# Side-chain swaps in a minibinder for Cas2

The target is the bacterial CRISPR-associated endoribonuclease Cas2: MFVVIAYDIEDDKRRNKVFKVLKNFGQWMQFSVFECNITKEQFFRLSRSLEKLINPEHDSIRYYFLCETCVKKVIRVGGVKVRDESMFIV

The starting design is an 89-residue minibinder: SARMNRFLRQGLDALKSKYARGDTKGVRKQGKKMLKTAKKDYGVDPKKAKKLLKRFKKYLKKAKGDPDFYLYQIEQFVIQLKKLIDEAN

Backbone model:
């Protein structure tokens, strides 16, 4: 399954922990946005882990699930700026 | 506002450009310059600006050798700066 994950986390330490967890499941795109191509079982583990990390009174996470046809239509503009110091694999 | 958005965009681009050139000292100096402007021109609380700068420098040091995490900290710094400007206005 393909899921786009966007978050707004108030506390610096919680925010850094969320980033590190998400790096295990997907790719950081920009700002507070990740793209994950994972199994339903992996998503369940991921979402449970994030729920334990966040403070719902101050933090938010949004999960956008894309079907296979929608994934093929994704257009990404300007991603080169995010990766101009890192190895880019085409 | 259009002026604030331009300030933040130009600051973000400068931070990324300095990092791209390996000028990590320049990244920290640019962050300090942006917070000085935010205090002077946008009324950001000096105590909160000092705290944000301290945390920015700390996390950039921890992100050494991890380009994604380093760039993440640059982008998070700009987000947090915008929140301080919004709070002050």
């Amino acid at each position: 399954m393909f899921v786009v994950i966007a978050y707004d986390i108030e506390d610096d330490k919680r925010r850094n922990k969320v980033f590190k967890v998400l790096k295990n499941f997907g790719q950081w795109m920009q700002f507070s946005v990740f793209e994950c191509n994972i199994t339903k079982e992996q998503f369940f583990r991921l979402s449970r882990s994030l729920e334990k990390l966040i403070n719902p009174e101050h933090d938010s996470i949004r999960y956008y699930f894309l079907c296979e046809t929608c994934v093929k239509k994704v257009i990404r503009v300007g991603g080169v700026k995010v990766r101009d110091e890192s190895m880019f694999i085409v | 506002s259009a002026r604030m958005n331009r300030f933040l965009r130009q600051g973000l681009d400068a931070l990324k450009s300095k990092y791209a050139r390996g000028d990590t000292k320049g990244v920290r100096k640019q962050g300090k310059k942006m917070l000085k402007t935010a205090k002077k021109d946008y009324g950001v609380d000096p105590k909160k600006a000092k705290k944000l700068l301290k945390r920015f420098k700390k996390y950039l040091k921890k992100a050494k050798g991890d380009p994604d995490f380093y760039l993440y900290q640059i982008e998070q710094f700009v987000i947090q700066l915008k929140k301080l400007i919004d709070e002050a206005n």

The target site includes a helical face (Asp12, Lys13, Arg15, Asn16, Phe19, Lys20, Lys23), strand residues (Tyr7, Asp8, Trp28, Gln30) and loop residues (Phe31, Ser32, Lys81). The binder meets it mainly through helix 4, with additional contacts from helices 1 and 3.

All structures and binding outcomes here come from computation rather than experiment. Each candidate is compared with the reference, the best design so far, which is initially the starting design.

## D68E

The D68E variant is predicted to bind the target better. In helix 4, Asp68 forms a salt bridge with target Lys23 and lies against Trp28. Glutamate keeps both contacts and also packs against Lys23, so its extra methylene may give the charge a more comfortable reach. Although binder Tyr72 loses contact with target Phe31, this candidate becomes the reference.

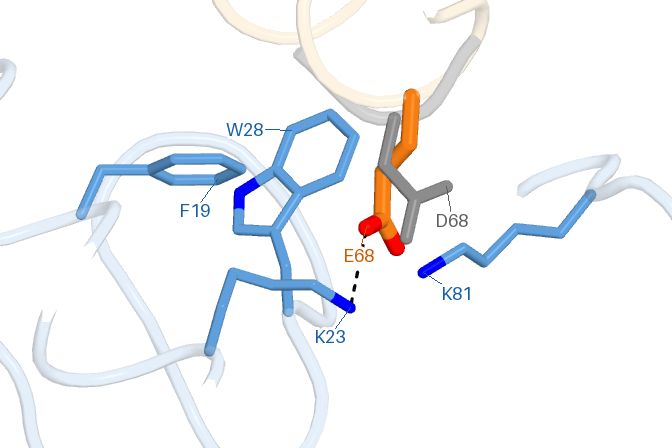
D68E beside target Lys23, Trp28 and Lys81, with the old side chain gray, the new one orange and target residues blue. In every panel, a dashed line is a polar contact in that particular model; the text follows the consensus of the predictions, so the two can differ.

## Y72I

The short version for Y72I: predicted binding is far worse. Binder Tyr72, in helix 4, hydrogen-bonds to target Tyr7 and nestles among Tyr7, Phe19 and Trp28. With isoleucine, no reliable bound structure emerges. A short, branched side chain presumably replaces neither the broad ring nor its hydroxyl.

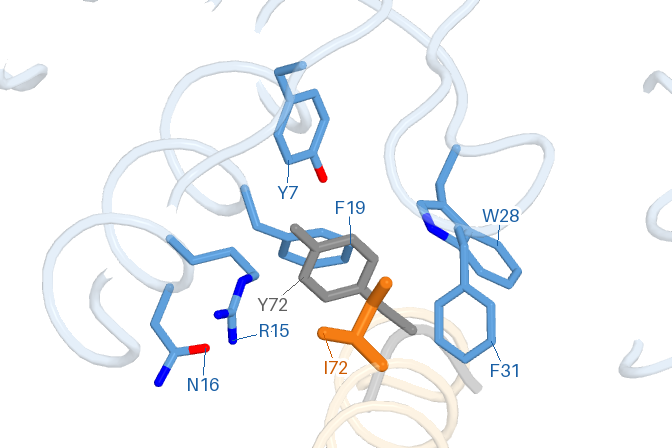
Y72I among target Tyr7, Phe19 and Trp28.

## Q76L

Predicted affinity for Q76L is severely compromised. From helix 4, Gln76 hydrogen-bonds to target Arg15, Ser32 and the Phe31 backbone. Leucine retains only the packing against Arg15, and neighboring contacts rearrange. The similar size suggests that the missing amide is what matters.

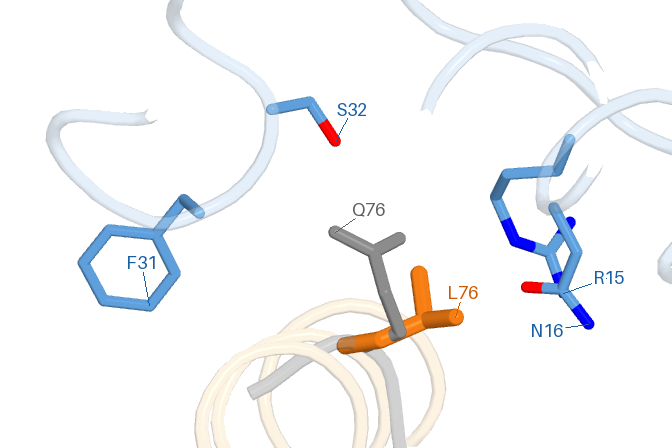
Q76L near target Arg15, Phe31 and Ser32.

## Y59F

The Y59F variant is expected to bind about equally well. Tyr59, in helix 3, rests against target Asp12 and Asn16, while phenylalanine touches only Asp12. The hydroxyl appears dispensable, but with no gain the reference keeps tyrosine.

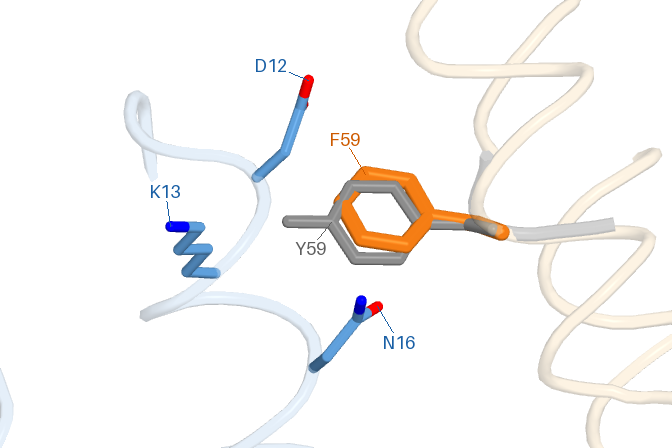
Y59F near target Asp12 and Asn16.

## Q73A

For Q73A, the short version is much weaker predicted binding. Gln73, in helix 4, hydrogen-bonds to target Asn16. Alanine cannot make that bond, and the candidate has no dependable docked position. This modest-looking contact may help hold the helix in register.

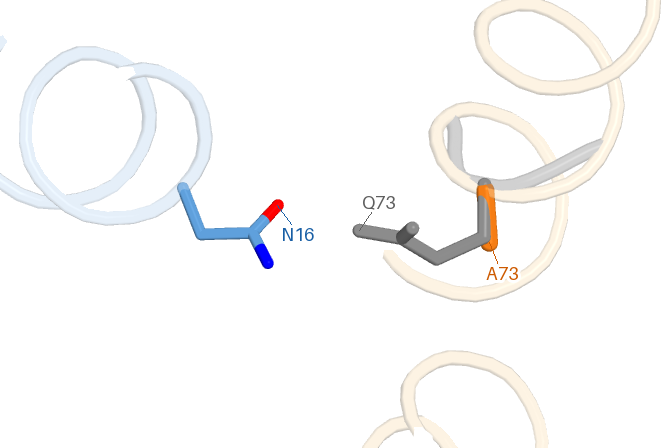
Q73A overlaid on the reference pose, beside target Asn16.

## Y72H

Computed affinity for Y72H falls sharply. Histidine keeps the hydrogen bond to target Tyr7 and the packing on Phe19 and Trp28, and adds contacts with Arg15 and the Phe31 backbone. However, it no longer packs against Tyr7, and binder Glu68 loses its packing on target Lys23. Together with Y72I, this suggests that the pocket needs tyrosine's full bulk, which new contacts do not replace.

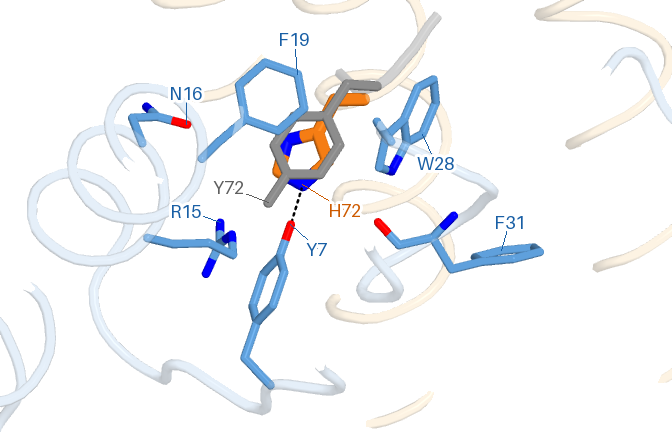
Y72H among target Tyr7, Arg15, Phe19, Trp28 and Phe31.

## E68Q

The E68Q variant is predicted to bind worse. Glutamine still lies against target Lys23 and Trp28, but the salt bridge to Lys23 becomes a neutral hydrogen bond. Binder Tyr59 also slips off target Asn16. Since the two side chains have nearly the same shape, charge is the likely difference.

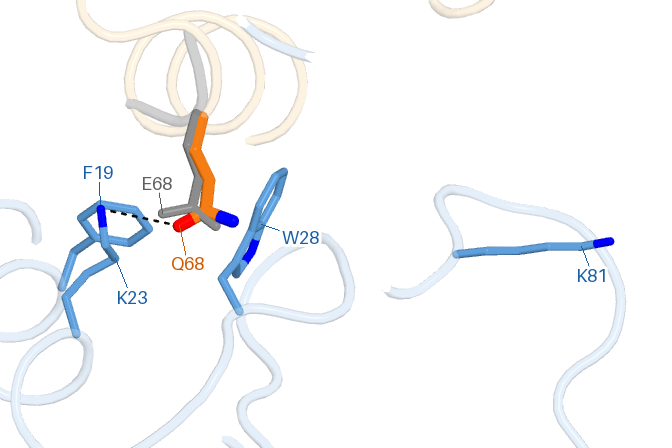
E68Q near target Lys23 and Trp28.

## I79P

The short version for I79P: worse predicted binding. Ile79 sits against target Phe31, which proline only grazes. Binder Tyr72, Gln80 and Lys83 also lose contacts with target Tyr7, Arg15 and Asp8, respectively. Proline lacks a backbone NH and may distort helix 4, which would explain these scattered losses.

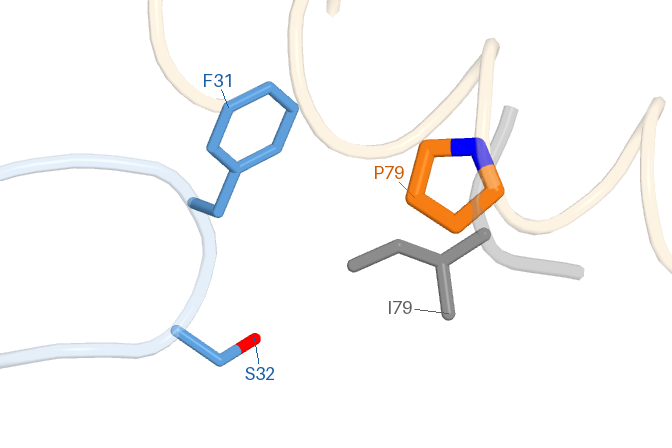
I79P beside target Phe31 and Ser32.

## I79E

Predicted affinity for I79E is essentially unaltered. Glutamate preserves the packing on target Phe31 and adds a hydrogen bond to Ser32. That bond may merely repay the cost of partly burying a charge. The reference keeps isoleucine.

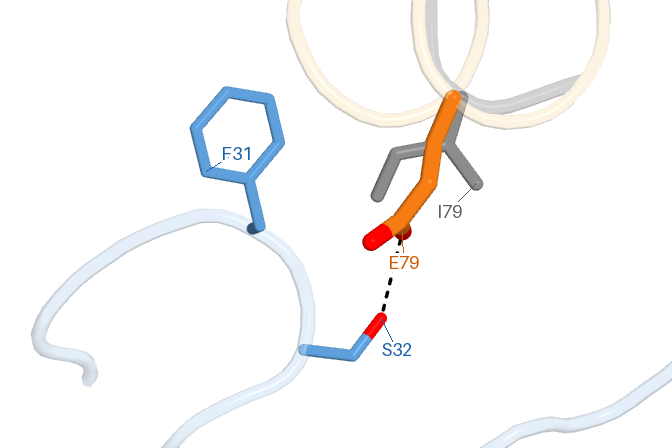
I79E beside target Phe31 and Ser32.

## E68M

The E68M variant is expected to bind far worse. Methionine has the length to reach target Trp28 but cannot replace glutamate's salt bridge to Lys23, and the complex cannot be modelled with confidence. Unlike glutamine, it does not even offer a good hydrogen-bond acceptor.

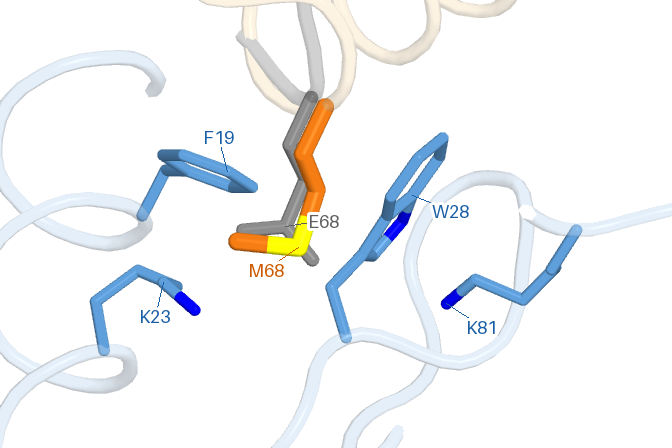
E68M overlaid on the reference pose, near target Lys23 and Trp28.

## Y59R

In short, Y59R is predicted to weaken binding. Where tyrosine packs against target Asp12 and Asn16, arginine forms a salt bridge with Asp12 and still touches Asn16. The contacts look favorable and do not explain the decline. Given that phenylalanine is tolerated, a neutral ring may suit this spot better than a flexible cation.

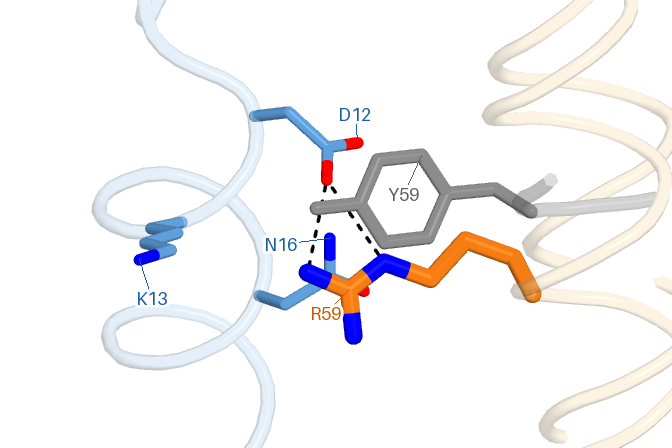
Y59R near target Asp12, Lys13 and Asn16.

## E68L

Predicted affinity for E68L is badly compromised. Leucine removes the charge that pairs with target Lys23, and no convincing binding arrangement is found. As with methionine, a hydrophobic partner for target Trp28 seems insufficient.

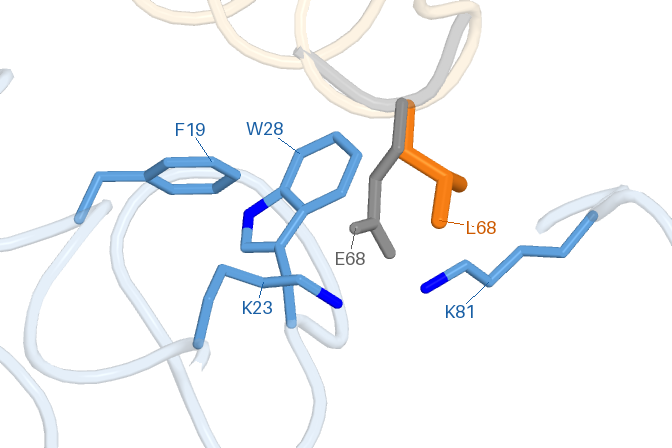
E68L overlaid on the reference pose, near target Lys23 and Trp28.

## E75L

The E75L variant is predicted to bind much worse. Glu75, in helix 4, packs against target Trp28 and Phe31 and hydrogen-bonds to the Phe31 backbone. Leucine keeps the packing but not the bond. Binder Gln76 also loses its bond to that backbone, while Leu12 and Tyr72 lose packing on target Phe31 and Tyr7, respectively. The carboxylate may therefore position the binder against this loop.

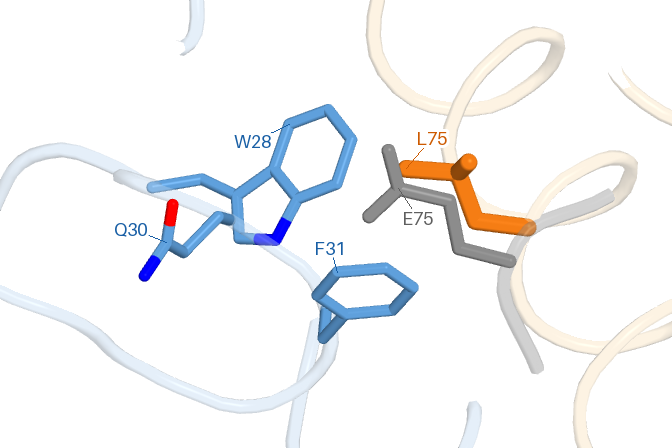
E75L beside target Trp28 and Phe31.

## E68K

The short version for E68K: far worse computed binding. The swap puts a positive charge where glutamate pairs with target Lys23, and the binder has no trustworthy placement. Repulsion is plausible, although the methionine and leucine results suggest that losing the polar acceptor is damaging enough.

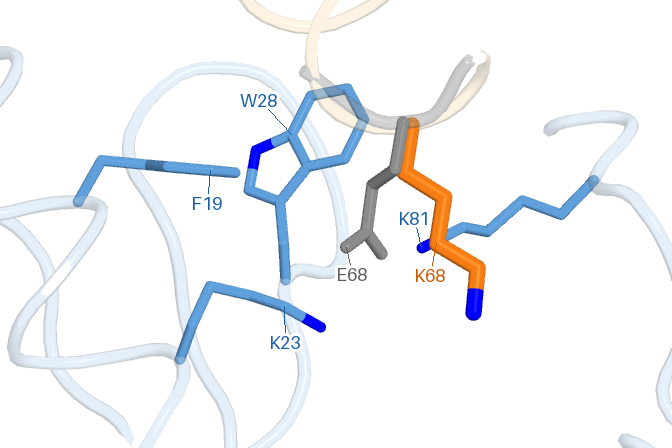
E68K overlaid on the reference pose, near target Lys23 and Lys81.

## R55S

Predicted affinity for R55S is improved. Arg55, in helix 3, packs against target Asp12 and forms a salt bridge with it, but also lies close to the positive Lys13. Serine hydrogen-bonds to Asp12 without bringing a charge. Relief of repulsion may explain the gain, though binder Lys58 now approaches target Lys13, so that relief is at most partial. This candidate, carrying D68E+R55S, becomes the reference.

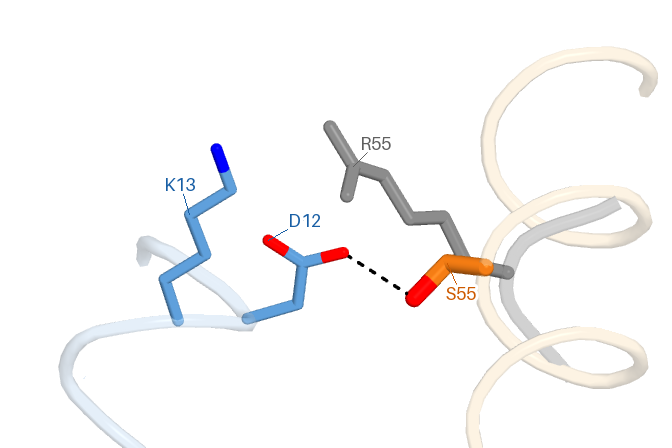
R55S beside target Asp12 and Lys13.

## F69K

The F69K variant is predicted to bind far worse. Phe69, in helix 4, packs against target Asn16 and Phe19, whereas the lysine candidate yields no credible complex. Losing the ring and adding a cation near target Lys20 could both contribute.

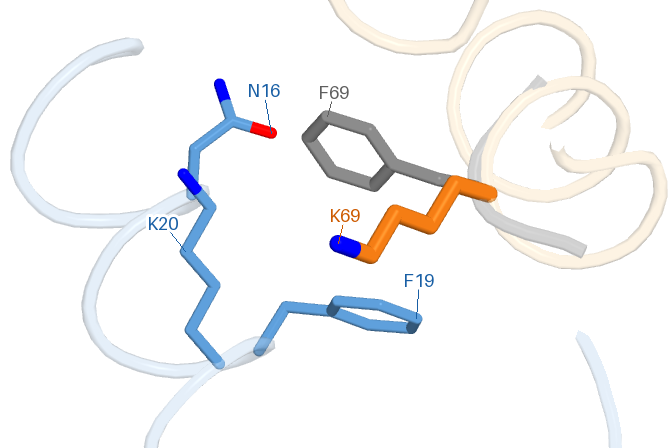
F69K overlaid on the reference pose, near target Asn16, Phe19 and Lys20.

## E75H

For E75H, the short version is much poorer expected binding. Like leucine, histidine touches target Trp28 and Phe31 but lacks glutamate's hydrogen bond to the Phe31 backbone. The binder shifts, bringing its Lys82 against target Phe88. Both swaps at this position point to the backbone bond as an anchor.

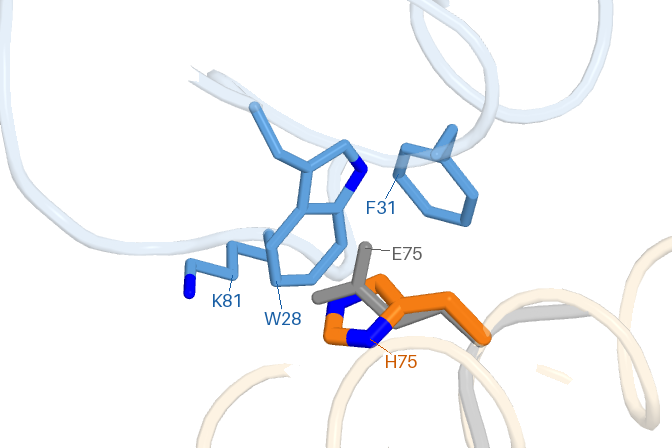
E75H near target Trp28 and Phe31, with the old binder overlaid on the new pose.

## Y59R with Ser55

Predicted affinity for Y59R on the Ser55 reference is severely compromised. Arginine keeps tyrosine's packing on target Asp12 and Asn16 and adds a salt bridge to Asp12, while binder Lys58 no longer sits near target Lys13. Again, the contacts do not account for the result. The drop is larger than with Arg55 present, a reminder that a swap's effect can depend on its neighbors.

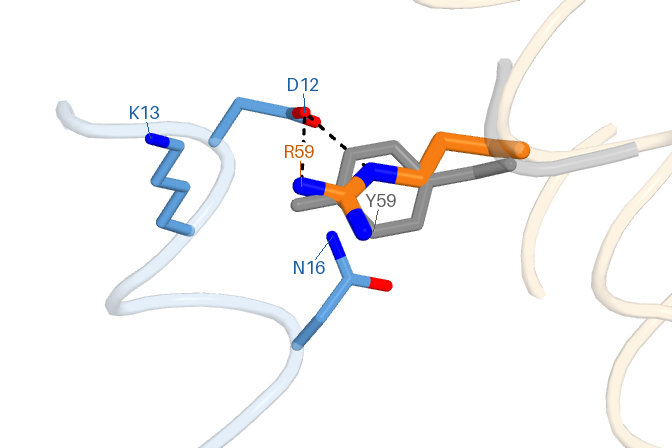
Y59R near target Asp12, Lys13 and Asn16.

## The final design

The best design carries D68E+R55S and is predicted to bind far better than the start. Its interface is modelled confidently, with binder Glu68 forming salt bridges to target Lys23 and Lys81.

Its sequence is: SARMNRFLRQGLDALKSKYARGDTKGVRKQGKKMLKTAKKDYGVDPKKAKKLLKSFKKYLKKAKGDPEFYLYQIEQFVIQLKKLIDEAN

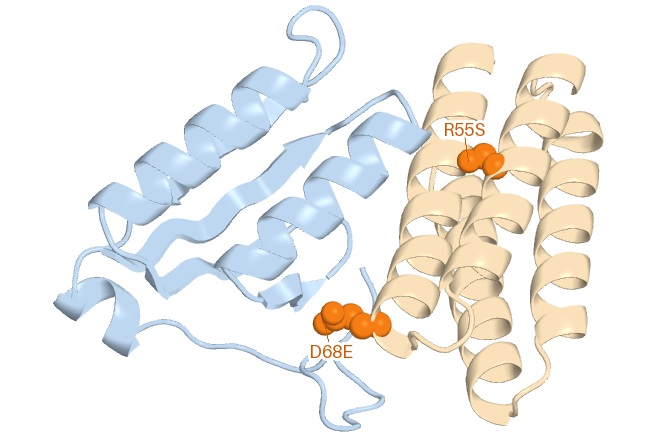
The final complex, with the target pale blue, the binder pale orange and the side chains that differ from the start as orange spheres.

## What this target wants

The predictions favor an interface carried by binder helix 4. Position 68 needs an acid facing target Lys23, preferably glutamate. Phe69 and Tyr72 supply large rings against target Phe19, with the tyrosine also engaging Tyr7 and Trp28. Gln73, Glu75 and Gln76 supply hydrogen bonds to target Asn16, Arg15, Ser32 and the Phe31 backbone. Position 79 is more permissive, accepting isoleucine or glutamate.

In helix 3, the predictions favor small, neutral serine at 55 and an aromatic ring at 59, both facing target Asp12.

They disfavor hydrophobic replacements for the polar anchors, histidine at 75, smaller side chains at 72, proline at 79, and positive charge at 59, 68 or 69. An added salt bridge or hydrogen bond does not by itself improve predicted binding.